The target was the Type I restriction modification DNA specificity domain-containing protein from bacteria.

Target sequence: MEQWKQYKLGELITLNSGGTPDKSNKSYWGGDIPWISAKFMYDDYLYSSELKISQEGLDNGSRLAPKGSILLLTRGSGLFNHIPVCYVMKDLAYNQDVKCIESNNKELVSTKFLFYWLMGNKNSIGAILETTGIGAGKIDTNRLKDIRISLPPKEYQQALIGFAESIMHKIELNRRINDNLKLIA

Starting binder sequence: DDEEDLSEEEKEERAKRFIEKAKQAKEEVDGLESEGLSSEELEGQNEKLQKMLDIVMADLKMILKLFQ

Predicted starting complex, target first:
Amino acid sequence: MEQWKQYKLGELITLNSGGTPDKSNKSYWGGDIPWISAKFMYDDYLYSSELKISQEGLDNGSRLAPKGSILLLTRGSGLFNHIPVCYVMKDLAYNQDVKCIESNNKELVSTKFLFYWLMGNKNSIGAILETTGIGAGKIDTNRLKDIRISLPPKEYQQALIGFAESIMHKIELNRRINDNLKLIA
Amino acid sequence: DDEEDLSEEEKEERAKRFIEKAKQAKEEVDGLESEGLSSEELEGQNEKLQKMLDIVMADLKMILKLFQ
């Protein structure tokens, strides 16, 4: 069996910034592409957002996060309260305060394992949180890449993913059922 | 700190126990019913599920620390 091996997170990921299309250009806004900001990063799984952009907006001011990637909020005052980490369930765009993370070596570690690892290790991310000159929170990408991660063998990674997905899916199911009960009441 | 002196065999044993514990937790979760529960029961089940997730993630962090 392969031994557990230690890496810097930066050795295992690609990391990209998003953007905000010019808000005064109406042709950039309203289309079919969900556009993610901190406001929409409350769910563990992201399918859409109320605010959307067009393909022209994407091409001229933002970046696509593919299905199966991770979004991490790296700037904003809300970071002092919690650190949003979301799994992308549908191709979508994101703003400049958000980073898109993917595995750069899927034979070594899946992006989905990295998602659950990040969710379980928010304290390590919180430890590198900084304050900007204007008082907002910031996660420095170089310090993020220097966080150490020990990878289990792929078989262990798969076992963890199955457990975590079962729990999170049940929690989400219960929330949806409960929301329907509260609407009826 | 003294717990950092575990042998490689003891570290591997703990990793295997973590995986078995995670598999058992998955079976328990898969067996839980959601339909027909009241709002209070659904909230209570989610509190239990979150505690299970927190415990296993804490165990994972501890296992990962042993192999750093």

All structures and binding outcomes described here were predicted by computation, and none came from an experiment.

The first candidate carried F18M, N46H and L49A, and it was a far poorer predicted binder than the starting design, which remained the parent. Binder Asn46 had hydrogen-bonded to target Asn174 and the backbone of Ile171, while binder Leu49 lay against target Lys170 and Ile171. Binder Phe18 had only grazed target Leu160. The candidate could not be placed reliably on the target, so no single mutation could be blamed.

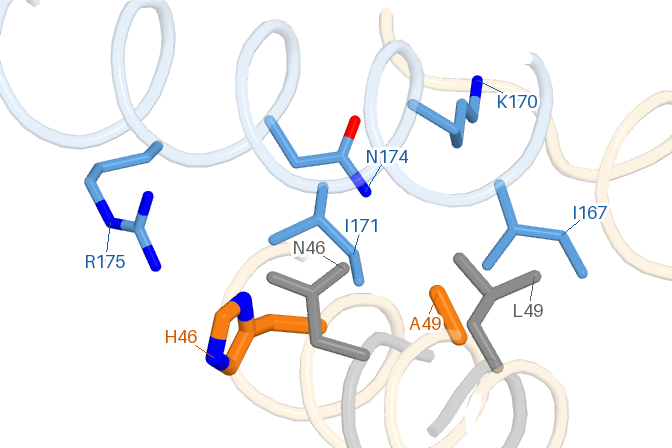
N46H and L49A are shown with old side chains in gray, new ones in orange, and target residues, including Lys170, Ile171 and Asn174, in blue. Each close-up shows one of several predicted models, with close polar atoms joined by dashes; the description keeps to bonds found in a majority of the models.

The mutation D1S left predicted affinity about the same and was not kept. Neither aspartate nor serine made a lasting target contact from this end of the binder.

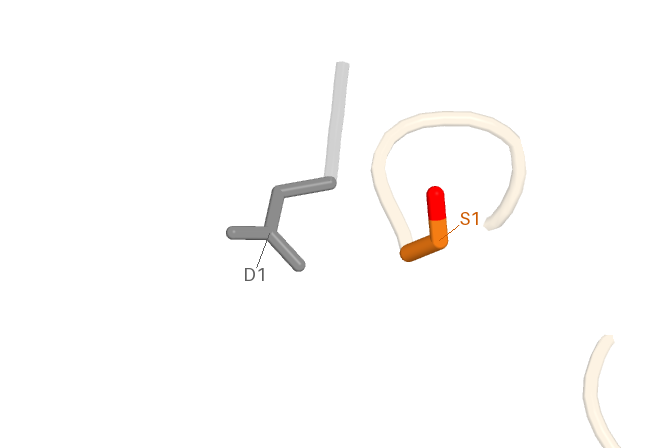
D1S is shown with the parent laid onto the new pose and no target residue close enough to draw.

Together, S34A, N46F, L64M and Q68Y were strongly disfavored by the calculation. The binder's Ala34 and Phe46 lacked the polar groups that had bonded to target Asn174, a plausible cause of the decline. Binder Met64 kept target Trp117 but lost Trp4 and Ser150, while binder Tyr68 made only glancing contacts.

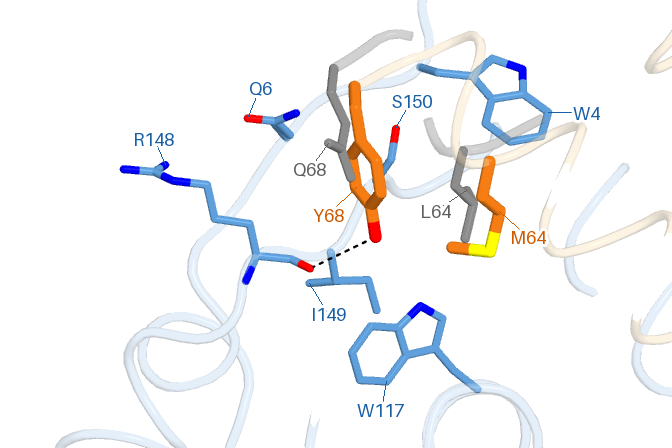
L64M and Q68Y are shown near target Trp4, Gln6, Trp117, Arg148 and Ser150.

With E12V, predicted affinity rose sharply, and this candidate became the parent. In the binder's first helix, Glu12 had hydrogen-bonded to target Tyr156, whereas Val12 rested against target Met1 and Glu2. Elsewhere, binder Lys26 gained packing with target Ser166 and binder Val56 with target Ala164, although some packing on target Tyr156 and Trp4 was lost. A compact nonpolar side chain may have suited this edge better than a charged one, or the benefit may have come from the wider adjustment.

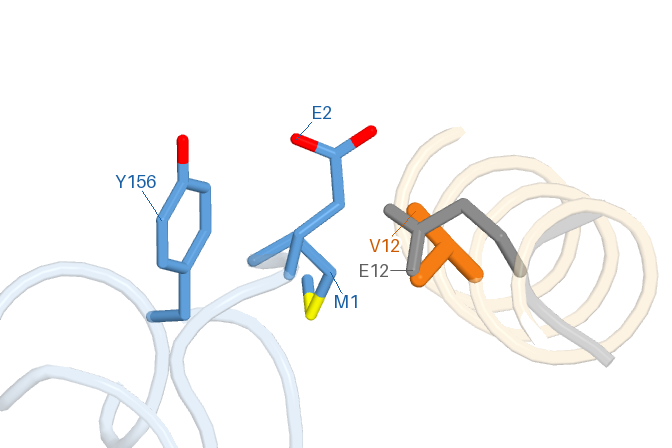
E12V is shown with target Met1, Glu2 and Tyr156.

The L32N candidate was expected to be a much weaker binder and was discarded. This binder loop position kept its backbone hydrogen bond to target Lys170, and the asparagine added packing against the same lysine. The contacts did not explain the loss.

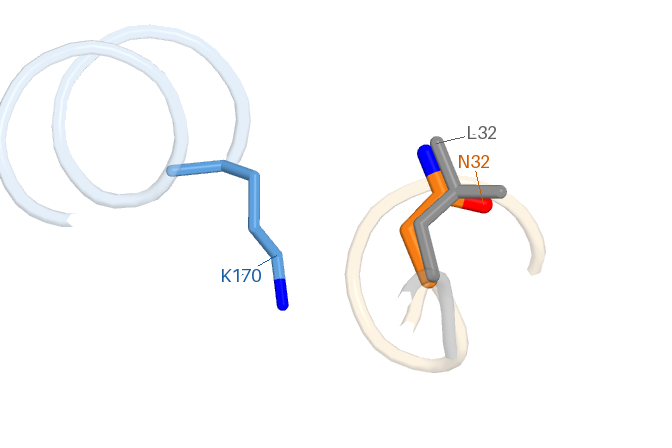
L32N is shown beside target Lys170.

Combining A15R, E35F and F67Y made little difference to predicted affinity, so the parent stood. Binder Arg15 formed salt bridges with target Glu2 and Glu155, and binder Phe35 settled against target Ile177. However, binder Tyr67 lost the hold that phenylalanine had on target Trp4 and Ser150, and the whole binder shifted. Gains and losses may have cancelled.

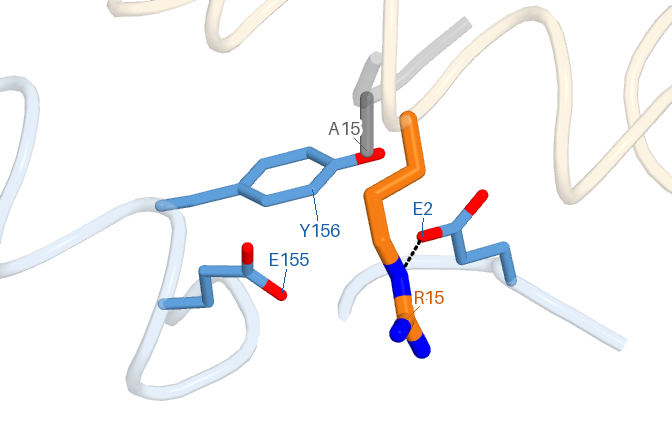
A15R is shown with target Glu2, Glu155 and Tyr156, with the parent laid onto the new pose.

Predicted affinity fell steeply with L42K, L49I and L53I. These leucines of the binder's second helix had lined a target helix, with Leu42 against target Ile177 and the other two around target Ile167. No dependable binding arrangement emerged for the candidate. Adding a charge and two beta-branched side chains, which suit helices less well than leucine, may have disrupted this packing face.

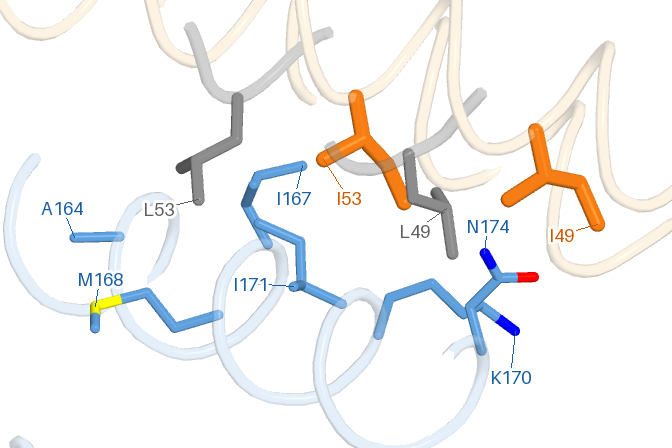
L49I and L53I are shown with target Ala164, Ile167, Met168 and Ile171.

On its own, L42E was expected to hurt binding. Binder Leu42 had touched target Asn174, Ile177 and Asn178, but glutamate retained only Asn174. The neighboring binder Glu43 also lost its hydrogen bond to target Asn178 and its salt bridge to Lys182. A nonpolar residue at position 42 therefore seemed to support the polar contacts beside it.

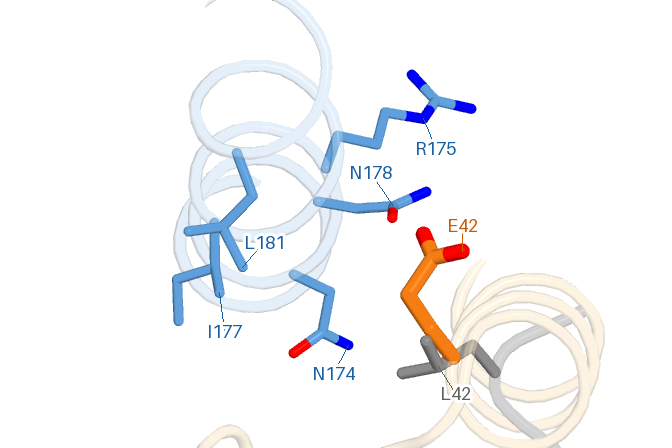
L42E is shown with target Asn174, Ile177 and Asn178.

The candidate bearing D5N, L60N and I63V was a better predicted binder and replaced the parent. In the binder's second helix, Asn60 preserved the leucine's contact with target Leu160 and added a hydrogen bond to Tyr156. Binder Val63 nestled against target Trp4 and Tyr156, whereas isoleucine had merely brushed Leu160. Binder position 5 had no stable contact before or after, so the helix mutations were the likelier contributors, though neither was tested alone.

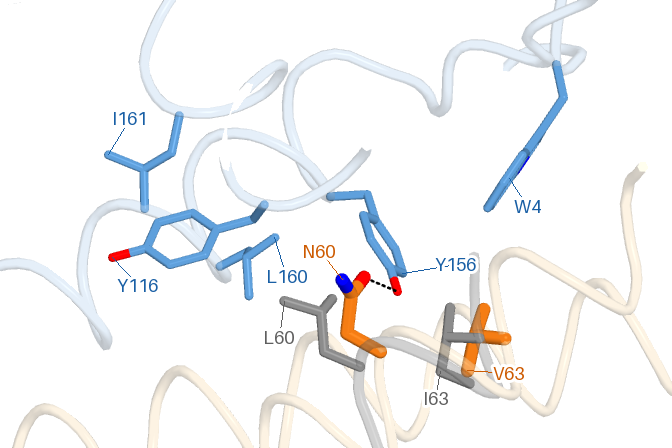
L60N and I63V are shown with target Trp4, Tyr156 and Leu160.

The calculation disfavored Q68L, and it was dropped. The binder's terminal residue went from skimming target Asn121 and Ser124 to skimming Tyr156. Farther away, binder Ala15, Lys16 and Ile19 lost touch with target Met1 as other contacts formed. This redistribution may have mattered more than the faint contacts of the leucine itself.

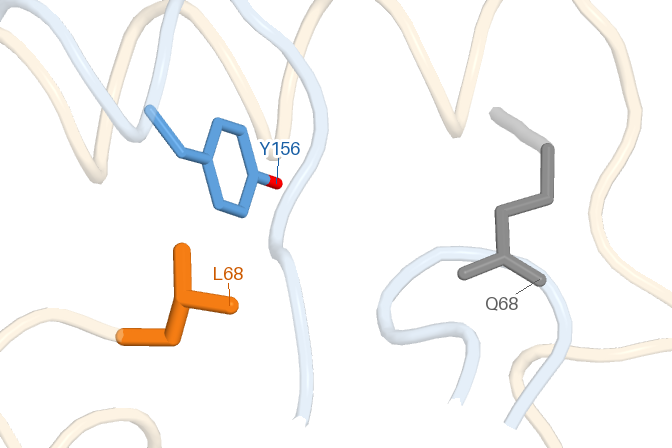
Q68L is shown with target Tyr156, with the parent laid onto the new pose.

A candidate with A15Y, V56L, F67T and Q68L was expected to bind far more weakly than the parent. Binder Tyr15 gained a hydrogen bond to target Trp4, and binder Leu56 reached target Ala164. Against this, binder Thr67 lost both the packing on target Trp4 and the backbone hydrogen bond to Ser150. Removing the aromatic ring may have been costly, but Q68L, already unfavorable alone, was also present.

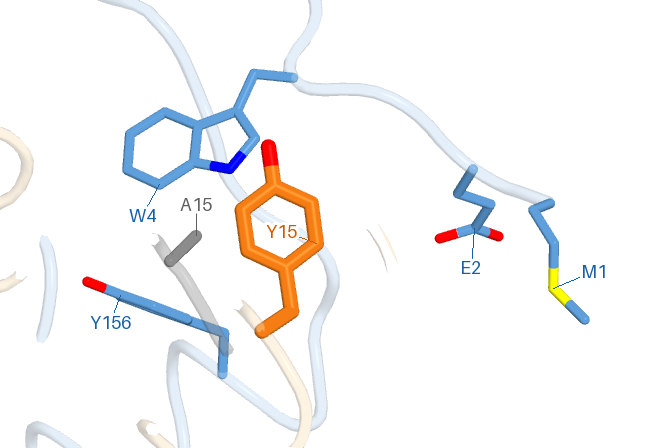
A15Y is shown with target Met1, Glu2, Trp4 and Tyr156.

S39Y, N46F and F67M together lowered predicted affinity and were not retained. Binder Met67 preserved the contacts of phenylalanine. Binder Tyr39 and Phe46 still packed against the target, but the former lost the hydrogen bond to target Asn178 and the latter those to Ile171 and Asn174. Aromatic bulk appeared to be a poor substitute for these polar pairings.

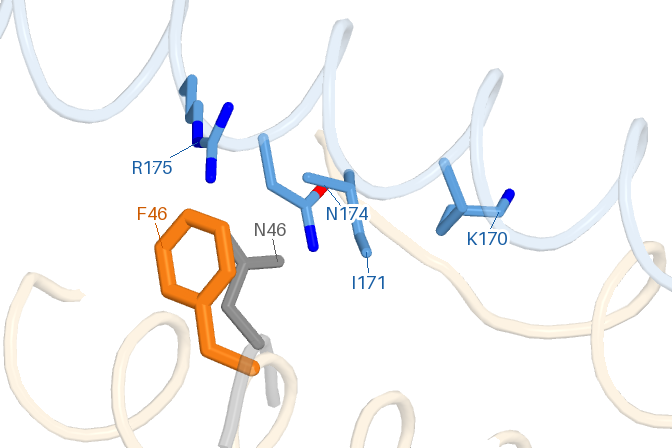
N46F is shown with target Ile171, Asn174 and Arg175.

The set A25G, M52Q, V56L and M57L was favored by the calculation and carried forward. Binder Gly25 and Gln52 had only slight contact with target Phe163, against which their predecessors had packed. Binder Leu56, longer than valine, kept that ring and added target Leu160 and Ala164. Binder Leu57 kept target Tyr116 and exchanged Leu160 for Met119 and Gly120. Better filling of this largely nonpolar surface may explain the gain, although no mutation was isolated and V56L had also appeared in a disfavored candidate.

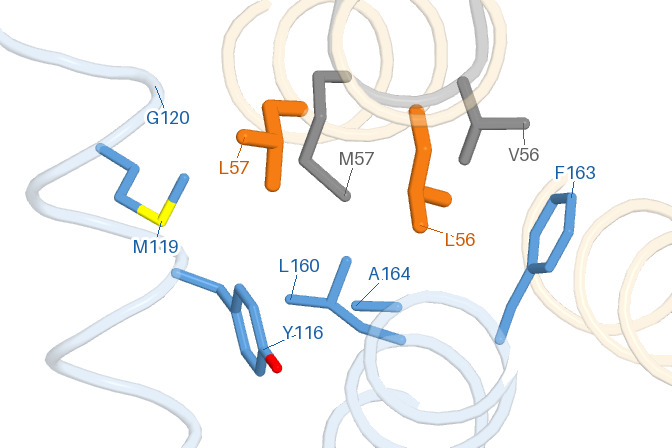
V56L and M57L are shown with target Tyr116, Met119, Leu160, Phe163 and Ala164.

With K23E, N46S and F67W, predicted binding was essentially unchanged, and the parent was retained. Binder Glu23 replaced a salt bridge to target Glu155 with a pairing of like charges. Binder Ser46 lost the bond to the backbone of target Ile171 but still hydrogen-bonded to Asn174, and binder Trp67 maintained the contacts with target Trp4 and Ser150. The contacts left unclear why the charge reversal brought no net penalty.

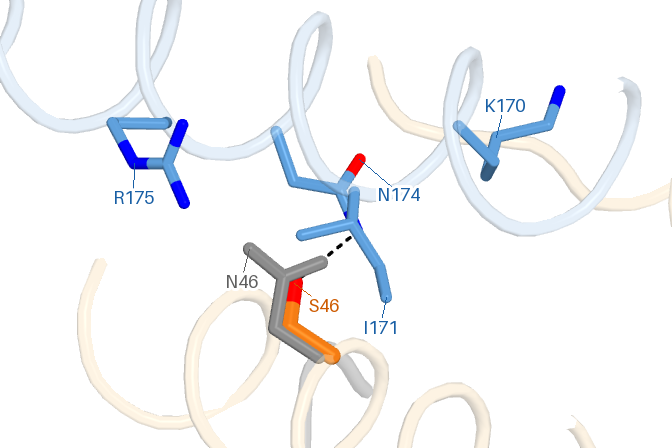
N46S is shown with target Lys170, Ile171 and Asn174.

The combination of S38A, L42R and N46L gave a much poorer predicted binder, with no trustworthy placement on the target. Binder Ser38 had scarcely reached target Leu181. The more probable causes were the charge replacing binder Leu42, next to target Ile177, and the removal of the binder Asn46 amide that had bonded to target Ile171 and Asn174.

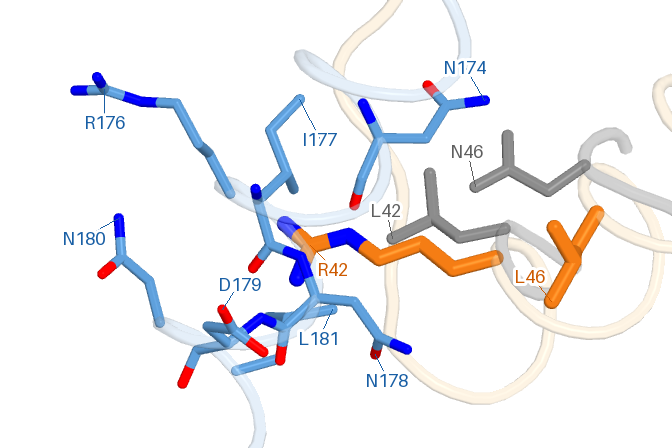
L42R and N46L are shown near target Asn174, Ile177 and Asn178, with the candidate laid onto the parent's pose.

The best design thus combined D5N, E12V, A25G, M52Q, V56L, M57L, L60N and I63V. Its interface was modelled with confidence, and it was expected to be a much stronger binder than the starting design.

Final binder sequence: DDEENLSEEEKVERAKRFIEKAKQGKEEVDGLESEGLSSEELEGQNEKLQKQLDILLADNKMVLKLFQ

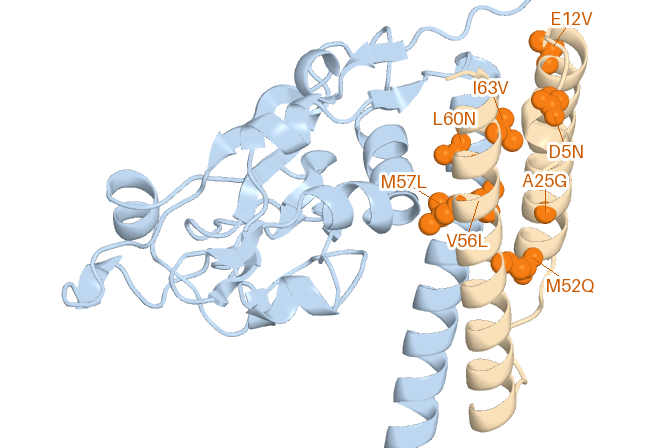
The final complex is shown with the target in pale blue, the binder in pale orange, and side chains that differ from the start as orange spheres.

Overall, the predictions favored a nonpolar binder face along the target helix bearing Leu160, Phe163, Ile167, Ile171 and Ile177. Binder Val29 and leucines at 42, 49, 53 and 56 supplied much of it, with Leu57 reaching across to target Tyr116 and Met119. Around target Asn174 and Asn178, they favored hydrogen-bonding side chains such as binder Ser34, Ser39 and Asn46, with serine at 46 tolerated in one combination.

Near target Trp4 and Tyr156, the preferred arrangement joined a polar binder Asn60 with nonpolar Val63, Leu64 and Phe67. Tryptophan or methionine could reproduce the contacts at 67. Valine in place of glutamate at binder position 12 gave the only large predicted gain traceable to one mutation, although it was not among the final interface contacts.

The calculations argued against a charge at binder position 42, asparagine at 32 and leucine at 68. On the less direct evidence of combined mutations, they also argued against aromatic or nonpolar residues at 46 and against replacing Leu49.